Engineer: The target is a SET domain-containing protein-lysine N-methyltransferase from Gammaproteobacteria.

Target sequence: MHIYRDVELEQGYHFPLEGNFVVAEREEGKGNAIYAANSYRRGEMIARFTGIILPYRTQHTLQLNTNIHLLDLSFVGYLAHSCSPNVFIDMQSFEVWALGDIDAQSALTMDYAATEDVLYRQFRCLCGSPNCRHWVTGRKEQINEQGLTYLQQRGYHG

Starting nanobody, numbered sequentially: QVKLEESGGGSVQTGGSLRLTCAASGRTSNINLMGWFRQAPGKEREFVSGILSIPSKTGYADSVKGRFTISRDNAKNTVDLQMNSLKPEDTAIYYCAAGRGTLKLNKISTYNYWGQGTQVTVSS

Modelled complex:
Amino acid sequence: MHIYRDVELEQGYHFPLEGNFVVAEREEGKGNAIYAANSYRRGEMIARFTGIILPYRTQHTLQLNTNIHLLDLSFVGYLAHSCSPNVFIDMQSFEVWALGDIDAQSALTMDYAATEDVLYRQFRCLCGSPNCRHWVTGRKEQINEQGLTYLQQRGYHG
Amino acid sequence: QVKLEESGGGSVQTGGSLRLTCAASGRTSNINLMGWFRQAPGKEREFVSGILSIPSKTGYADSVKGRFTISRDNAKNTVDLQMNSLKPEDTAIYYCAAGRGTLKLNKISTYNYWGQGTQVTVSS
């Protein structure tokens, strides 16, 4: 049974199976993440996704183009951010691809700036990567006042 | 619809052991987190132990660490709580609980389903 329970979907298109991807709330204010039950190799197509097309962004949308966003409350809309992500999201084909080997029971992470011009909400980054940006924005927006204050207080480049 | 049924409660003397079992039935594919809470008379319900399947993680309240062990059988959809070296302070109604998940296993608001509880009484 696929994770999109209220939608009848074609078999053979690799939609996520229920139980193979689960949402869990992370500790220390890191928010929710999708956890994969199985392992994946670098370059593997993990799953296809679907959702509801909206003319505005919300916390769980992914940008398709300048004006159109995909809402997914079951799978990709819950992917966590990392400055060194382990998945790539192809918004043209609605596919999730492994950027490296992913161990079973790992959180799936994407770089929100790879899809979003402007985030629904900018936030502090707790990903822990050596290249962490410490504050997360969309790719076409400036750091907001909260972000500038946060970076200054922590001694990061702002 | 998830139903949780506890078993294994009862009375023991200080230093004794009991094993609680919680069986989950119904639509269990959405259940990633299972745990045990307890409530003594006049006190708030408190976290005892939890187990998360994905990612795999267990947790215990400080008051029971080293004495209690939680385990899960995914094939049977059961969770056990082995309680050793029991003390009078462990006397309470023990509730099985389940939810979708959090890595902070003691966050009670993430447990959406609850059993009816089983009494554990530890006499001196």

Analyst: Every structure and binding change here is a computational prediction, unconfirmed by measurement.

Engineer: The first candidate is G101R in the binder's CDR3, where glycine makes a backbone hydrogen bond with target E25. What happens?

Analyst: It is predicted to be tolerated, with no net gain, so the parent sequence stays. Arginine keeps that bond, packs against target V23 and Y78, and hydrogen-bonds to Y78. Binder T102 and K107 lose polar contacts with target E25, which may offset the gains.

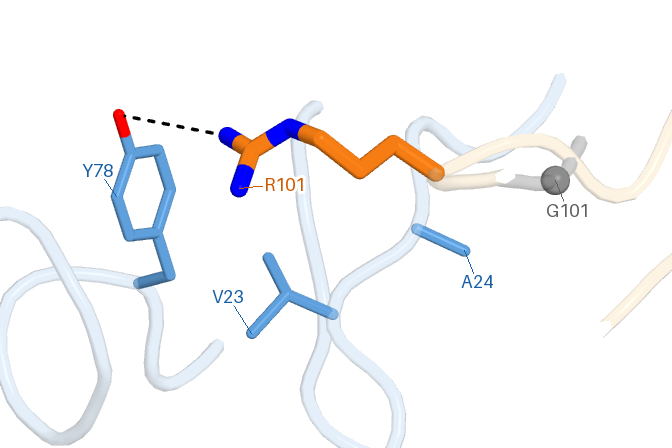
G101R is shown with the old residue gray, the new orange, and target V23, A24 and Y78 blue. Throughout, dashed lines are the polar contacts of just the one model drawn; the text follows the consensus of the predictions, so the two can differ.

Engineer: What about L103I? This CDR3 leucine pairs its backbone with target E25 and rests against R26, E27 and Y35.

Analyst: That is predicted to be severely damaging, and no reliable binding pose emerges. Isoleucine branches closer to the backbone, so it may fit poorly despite being similarly hydrophobic.

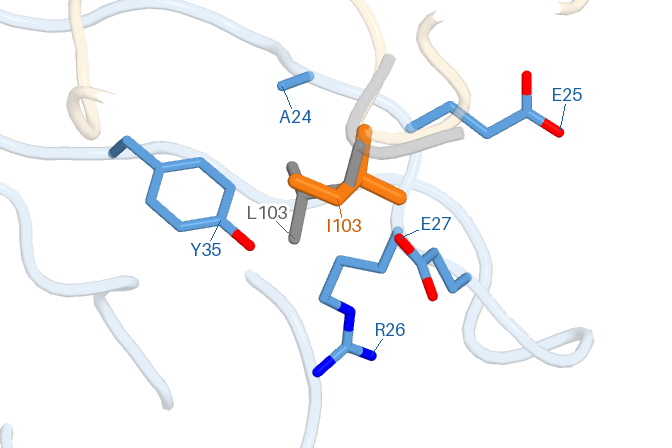
L103I is overlaid on the parent's pose beside target A24, E25, R26, E27 and Y35.

Engineer: And N30G with S56N? In CDR1, N30 grazes target R5 and E18, while in CDR2, S56 hydrogen-bonds through its backbone to target Q105.

Analyst: The pair is predicted to be tolerated, without benefit, and is not kept. G30 still brushes target E18, and N56 retains the bond to Q105, which presumably needs no particular side chain.

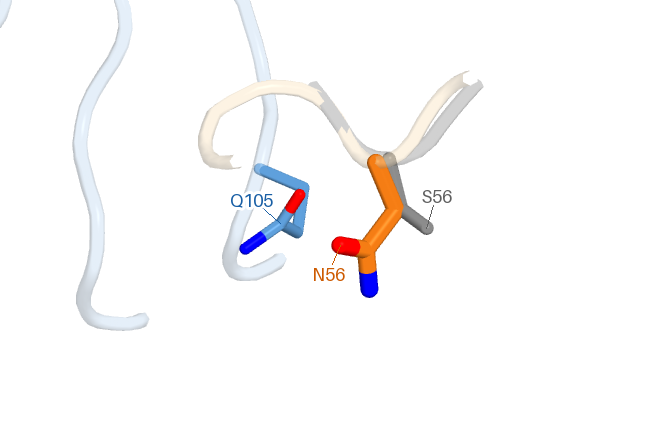
S56N is shown beside target Q105.

Engineer: How does I54N fare? This CDR2 isoleucine lies against target V22, Y35 and A37.

Analyst: It is predicted to be highly damaging, leaving the binder without a dependable placement. A polar amide probably cannot replace a hydrocarbon side chain on this hydrophobic patch.

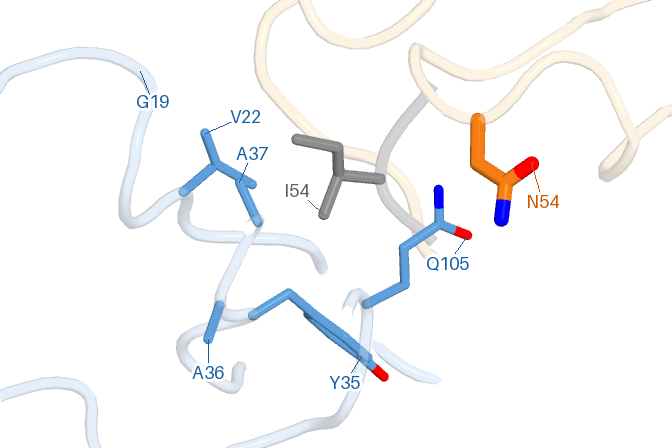
I54N is overlaid on the parent's pose near target V22, Y35 and A37.

Engineer: Next come S53R, K57R and G101R. Binder S53 skims target Q105, K57 forms a salt bridge with target E27, and G101 has its backbone bond to E25.

Analyst: Together they are predicted to be advantageous, and this becomes the parent sequence. R53 hydrogen-bonds to the backbone of target G19, R101 packs against target V23 and Y78, and R57 has no stable contact. Binder I54 also reaches target Q105. G101R alone is neutral, so the gain seems to need at least one CDR2 mutation.

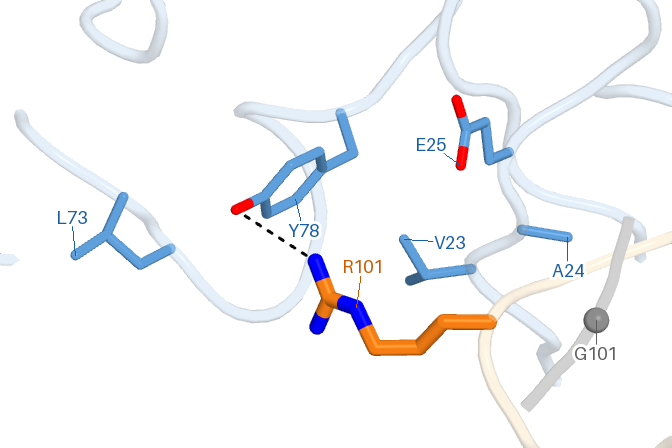
G101R is shown with target V23, A24, E25, L73 and Y78.

Engineer: What does L103K do? The leucine now touches target A24, R26 and Y35, and still pairs with E25.

Analyst: The mutation is predicted to be severely damaging, with no trustworthy pose. Since isoleucine also fares badly, the site probably favors leucine's shape as well as its nonpolar character.

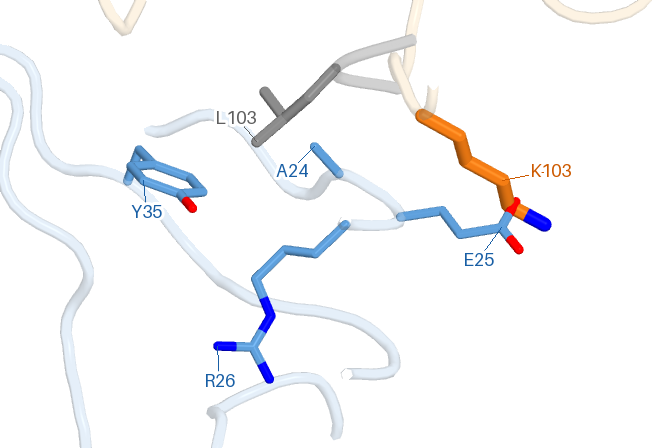
L103K is overlaid on the parent's pose beside target A24, E25, R26 and Y35.

Engineer: Consider N30L, I54P and P55A. Binder N30 grazes target E18, I54 covers target V22, Y35, A37 and Q105, and P55 leans on Y35.

Analyst: This candidate is predicted to be very damaging, and its placement is uncertain. Shifting the proline could reshape CDR2 and spoil its packing, though no single mutation can be blamed.

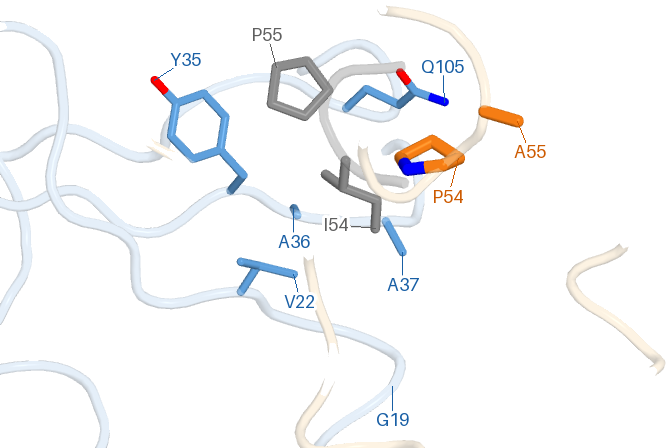
I54P and P55A are overlaid on the parent's pose near target V22, Y35, A37 and Q105.

Engineer: What about L52I with T102A? Binder L52 has no lasting target contact, and T102 only brushes target A24 and E25.

Analyst: The pair is predicted to be advantageous, and both carry forward. A102 packs against target A24 and forms backbone hydrogen bonds with V23 and E25. Meanwhile binder R101 loses its bond to target E25, and L103 its packing on A24 and Y35. The smaller alanine may let CDR3 lie closer along the target strand, although L52I could contribute.

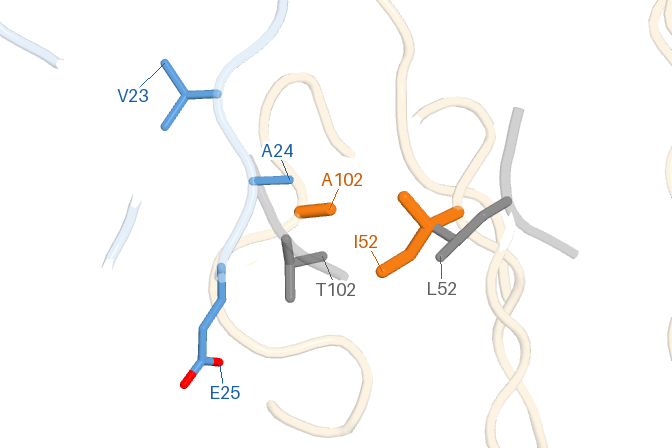
T102A and L52I are shown with target V23, A24 and E25.

Engineer: And S29D with P55L? Binder S29 hydrogen-bonds to target E18, and P55 rests on target Y35.

Analyst: That combination is predicted to be damaging. D29 puts a negative charge near target E18, probably repelling it. L55 reaches target V22, Y35 and Q105, but binder I54 loses the latter two, and R53 loses its bond to target G19.

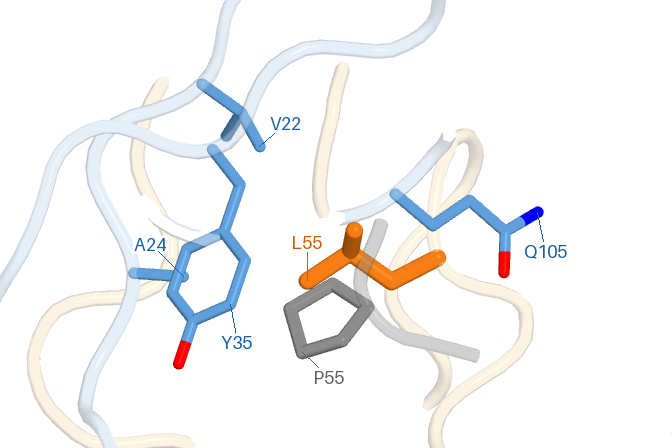
P55L is shown with target V22, A24, Y35 and Q105.

Engineer: How about L105M, at a CDR3 leucine with no persistent target contact?

Analyst: It is predicted to be advantageous and joins the parent sequence. Methionine makes no persistent contact either, so the contacts do not explain the gain.

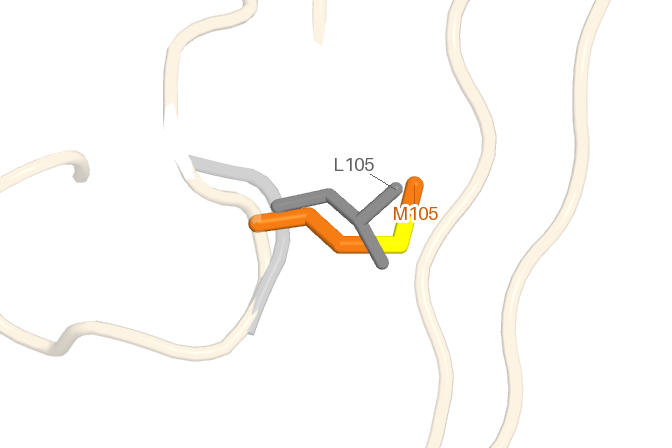
L105M is shown with no target residue close enough to draw.

Engineer: Take R53D, R101K and A102V. Binder R53 bonds to target G19. R101 packs against target V23 and Y78, hydrogen-bonding to Y78 and the L73 backbone. A102 lies along target V23, A24 and E25.

Analyst: These are predicted to be strongly damaging, and no credible pose results. Aspartate cannot donate arginine's hydrogen bond, lysine has fewer donors, and valine may crowd the strand. Any of these could be responsible.

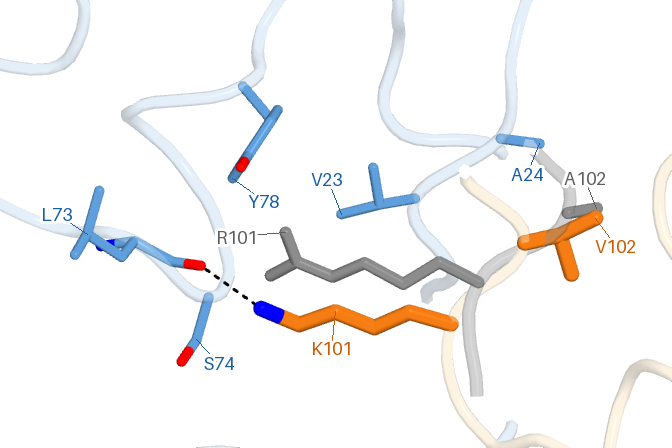
R101K and A102V are shown with target V23, A24, L73, S74 and Y78.

Engineer: What of P55L with K104R? Binder P55 touches target Y35, while K104 packs against target E25 and forms a salt bridge with it.

Analyst: This pair is predicted to be damaging. R104 keeps the charge but hardly reaches target E25. L55 again spreads onto target V22 and Q105 while binder R53 and I54 lose contacts, so both mutations may cost something.

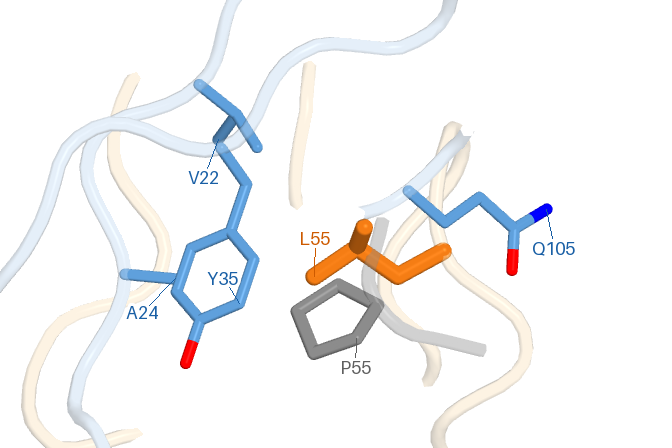
P55L appears beside target V22, A24, Y35 and Q105.

Engineer: And S29I, I54L and S56D? Binder S29 bonds to target E18, I54 sits on the target's V22, Y35 and A37 patch, and S56 bonds to target Q105.

Analyst: The candidate is predicted to be damaging. L54 keeps the patch and adds target A36, and D56 keeps the backbone bond, but I29 loses the hydrogen bond to target E18. That loss, leucine's different shape or the added charge might account for it.

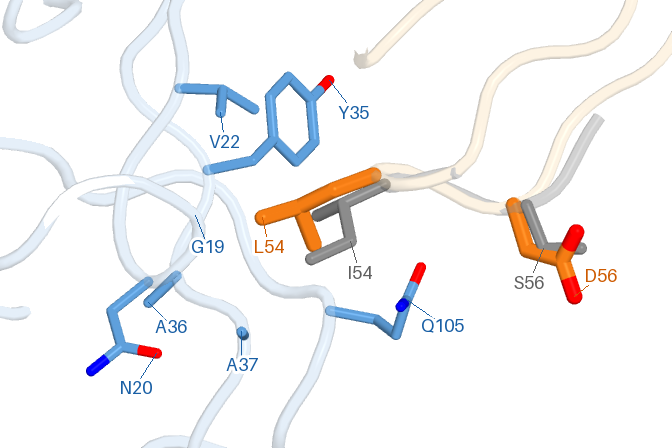
I54L and S56D are shown near target V22, Y35, A36, A37 and Q105.

Engineer: What does R101E do, given that arginine's contacts with target V23, L73 and Y78?

Analyst: It is predicted to be severely damaging. Glutamate retains only the packing against target V23 and cannot donate arginine's hydrogen bonds. Since glycine does about as well as arginine in the starting design, the negative charge itself may also be unwelcome.

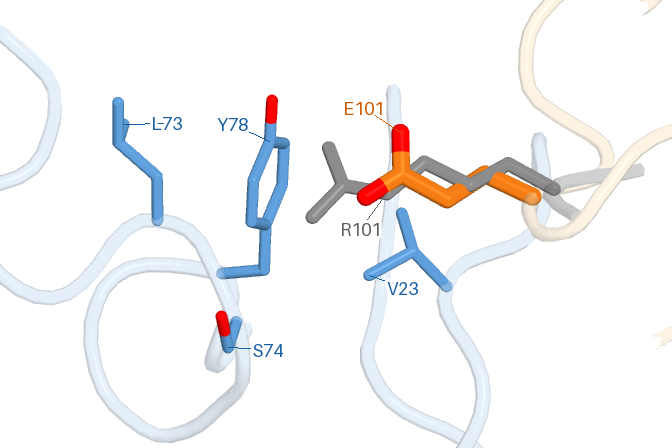
R101E is shown with target V23, L73, S74 and Y78.

Engineer: How about A102T with S109D? Binder A102 pairs with target V23 and E25 and touches A24, while S109 has no stable contact.

Analyst: Together they are predicted to be damaging. T102 loses the backbone pairing and only skims the strand, and D109 makes no lasting contact. This fits a preference for a small residue at 102, though that mutation is again not isolated.

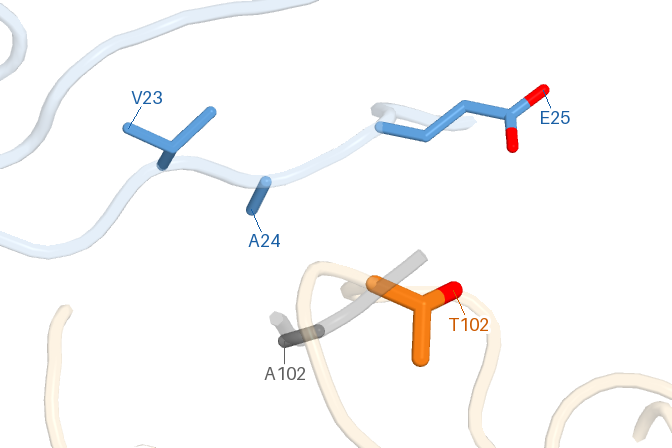
A102T is shown beside target V23, A24 and E25.

Engineer: And P55L alone, replacing the proline that rests on target Y35?

Analyst: By itself it is predicted to be damaging. Leucine touches target V22, Y35 and Q105, and binder R57 gains a hydrogen bond to Y35. However, binder I54 loses target Y35 and Q105 while gaining F21, and R53 loses target G19. These losses recur in every P55L candidate, suggesting that proline holds CDR2 in a shape that serves its neighbors.

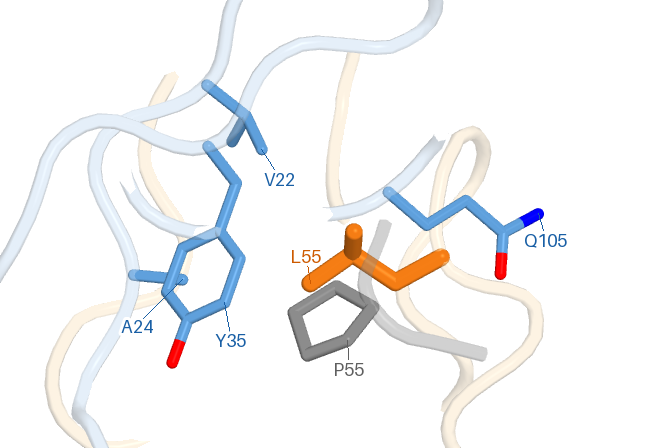
P55L is drawn among target V22, A24, Y35 and Q105.

Engineer: What about R27H, S29R and S56L? Binder R27 lies against the like-charged target R5 and forms a salt bridge with E18. Binder S29 and S56 bond to target E18 and Q105, respectively.

Analyst: They are predicted to be tolerated, with no clear change, so the parent sequence stays. H27 touches target M1 and hydrogen-bonds to E18, R29 packs against E18, and L56 keeps the backbone bond. Relief from repulsion may balance the lost salt bridge.

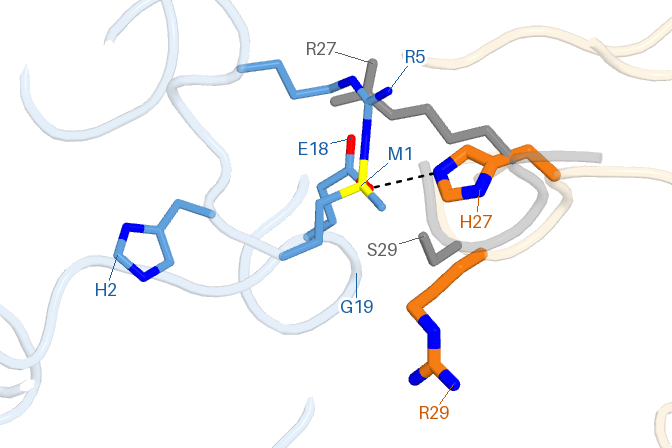
R27H and S29R are shown with target M1, H2, R5, E18 and G19.

Engineer: Which design comes out best overall?

Analyst: The one carrying L52I, S53R, K57R, G101R, T102A and L105M, a set predicted to be strongly advantageous over the start, with a confidently modelled interface.

Its sequence is: QVKLEESGGGSVQTGGSLRLTCAASGRTSNINLMGWFRQAPGKEREFVSGIIRIPSRTGYADSVKGRFTISRDNAKNTVDLQMNSLKPEDTAIYYCAAGRRALKMNKISTYNYWGQGTQVTVSS

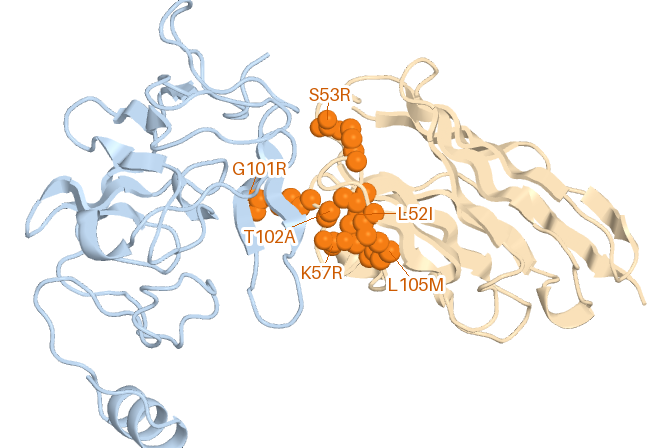
The whole final complex is shown with the target pale blue, the binder pale orange and the mutated side chains as orange spheres.

Engineer: So what does this target want from a binder?

Analyst: In CDR2, the predictions favor hydrophobic I54 on target V22, Y35 and A37, with proline beside it at 55 and R53 donating a hydrogen bond to target G19. In CDR3, they favor R101 against target V23 and Y78, a small alanine at 102 pairing with the target strand, and K104 meeting target E25. The support for binder positions 53, 102 and 104 comes only from combined mutations. Binder L103 resists both replacements, although its contacts fade in later designs, and M105 helps for reasons unseen.

Binder position 56 accepts varied side chains, probably because it bonds through its backbone, and CDR1 has some freedom around target E18. The predictions disfavor asparagine at binder position 54, leucine at 55, a negative charge at 101, isoleucine or lysine at 103, and probably branched residues at 102.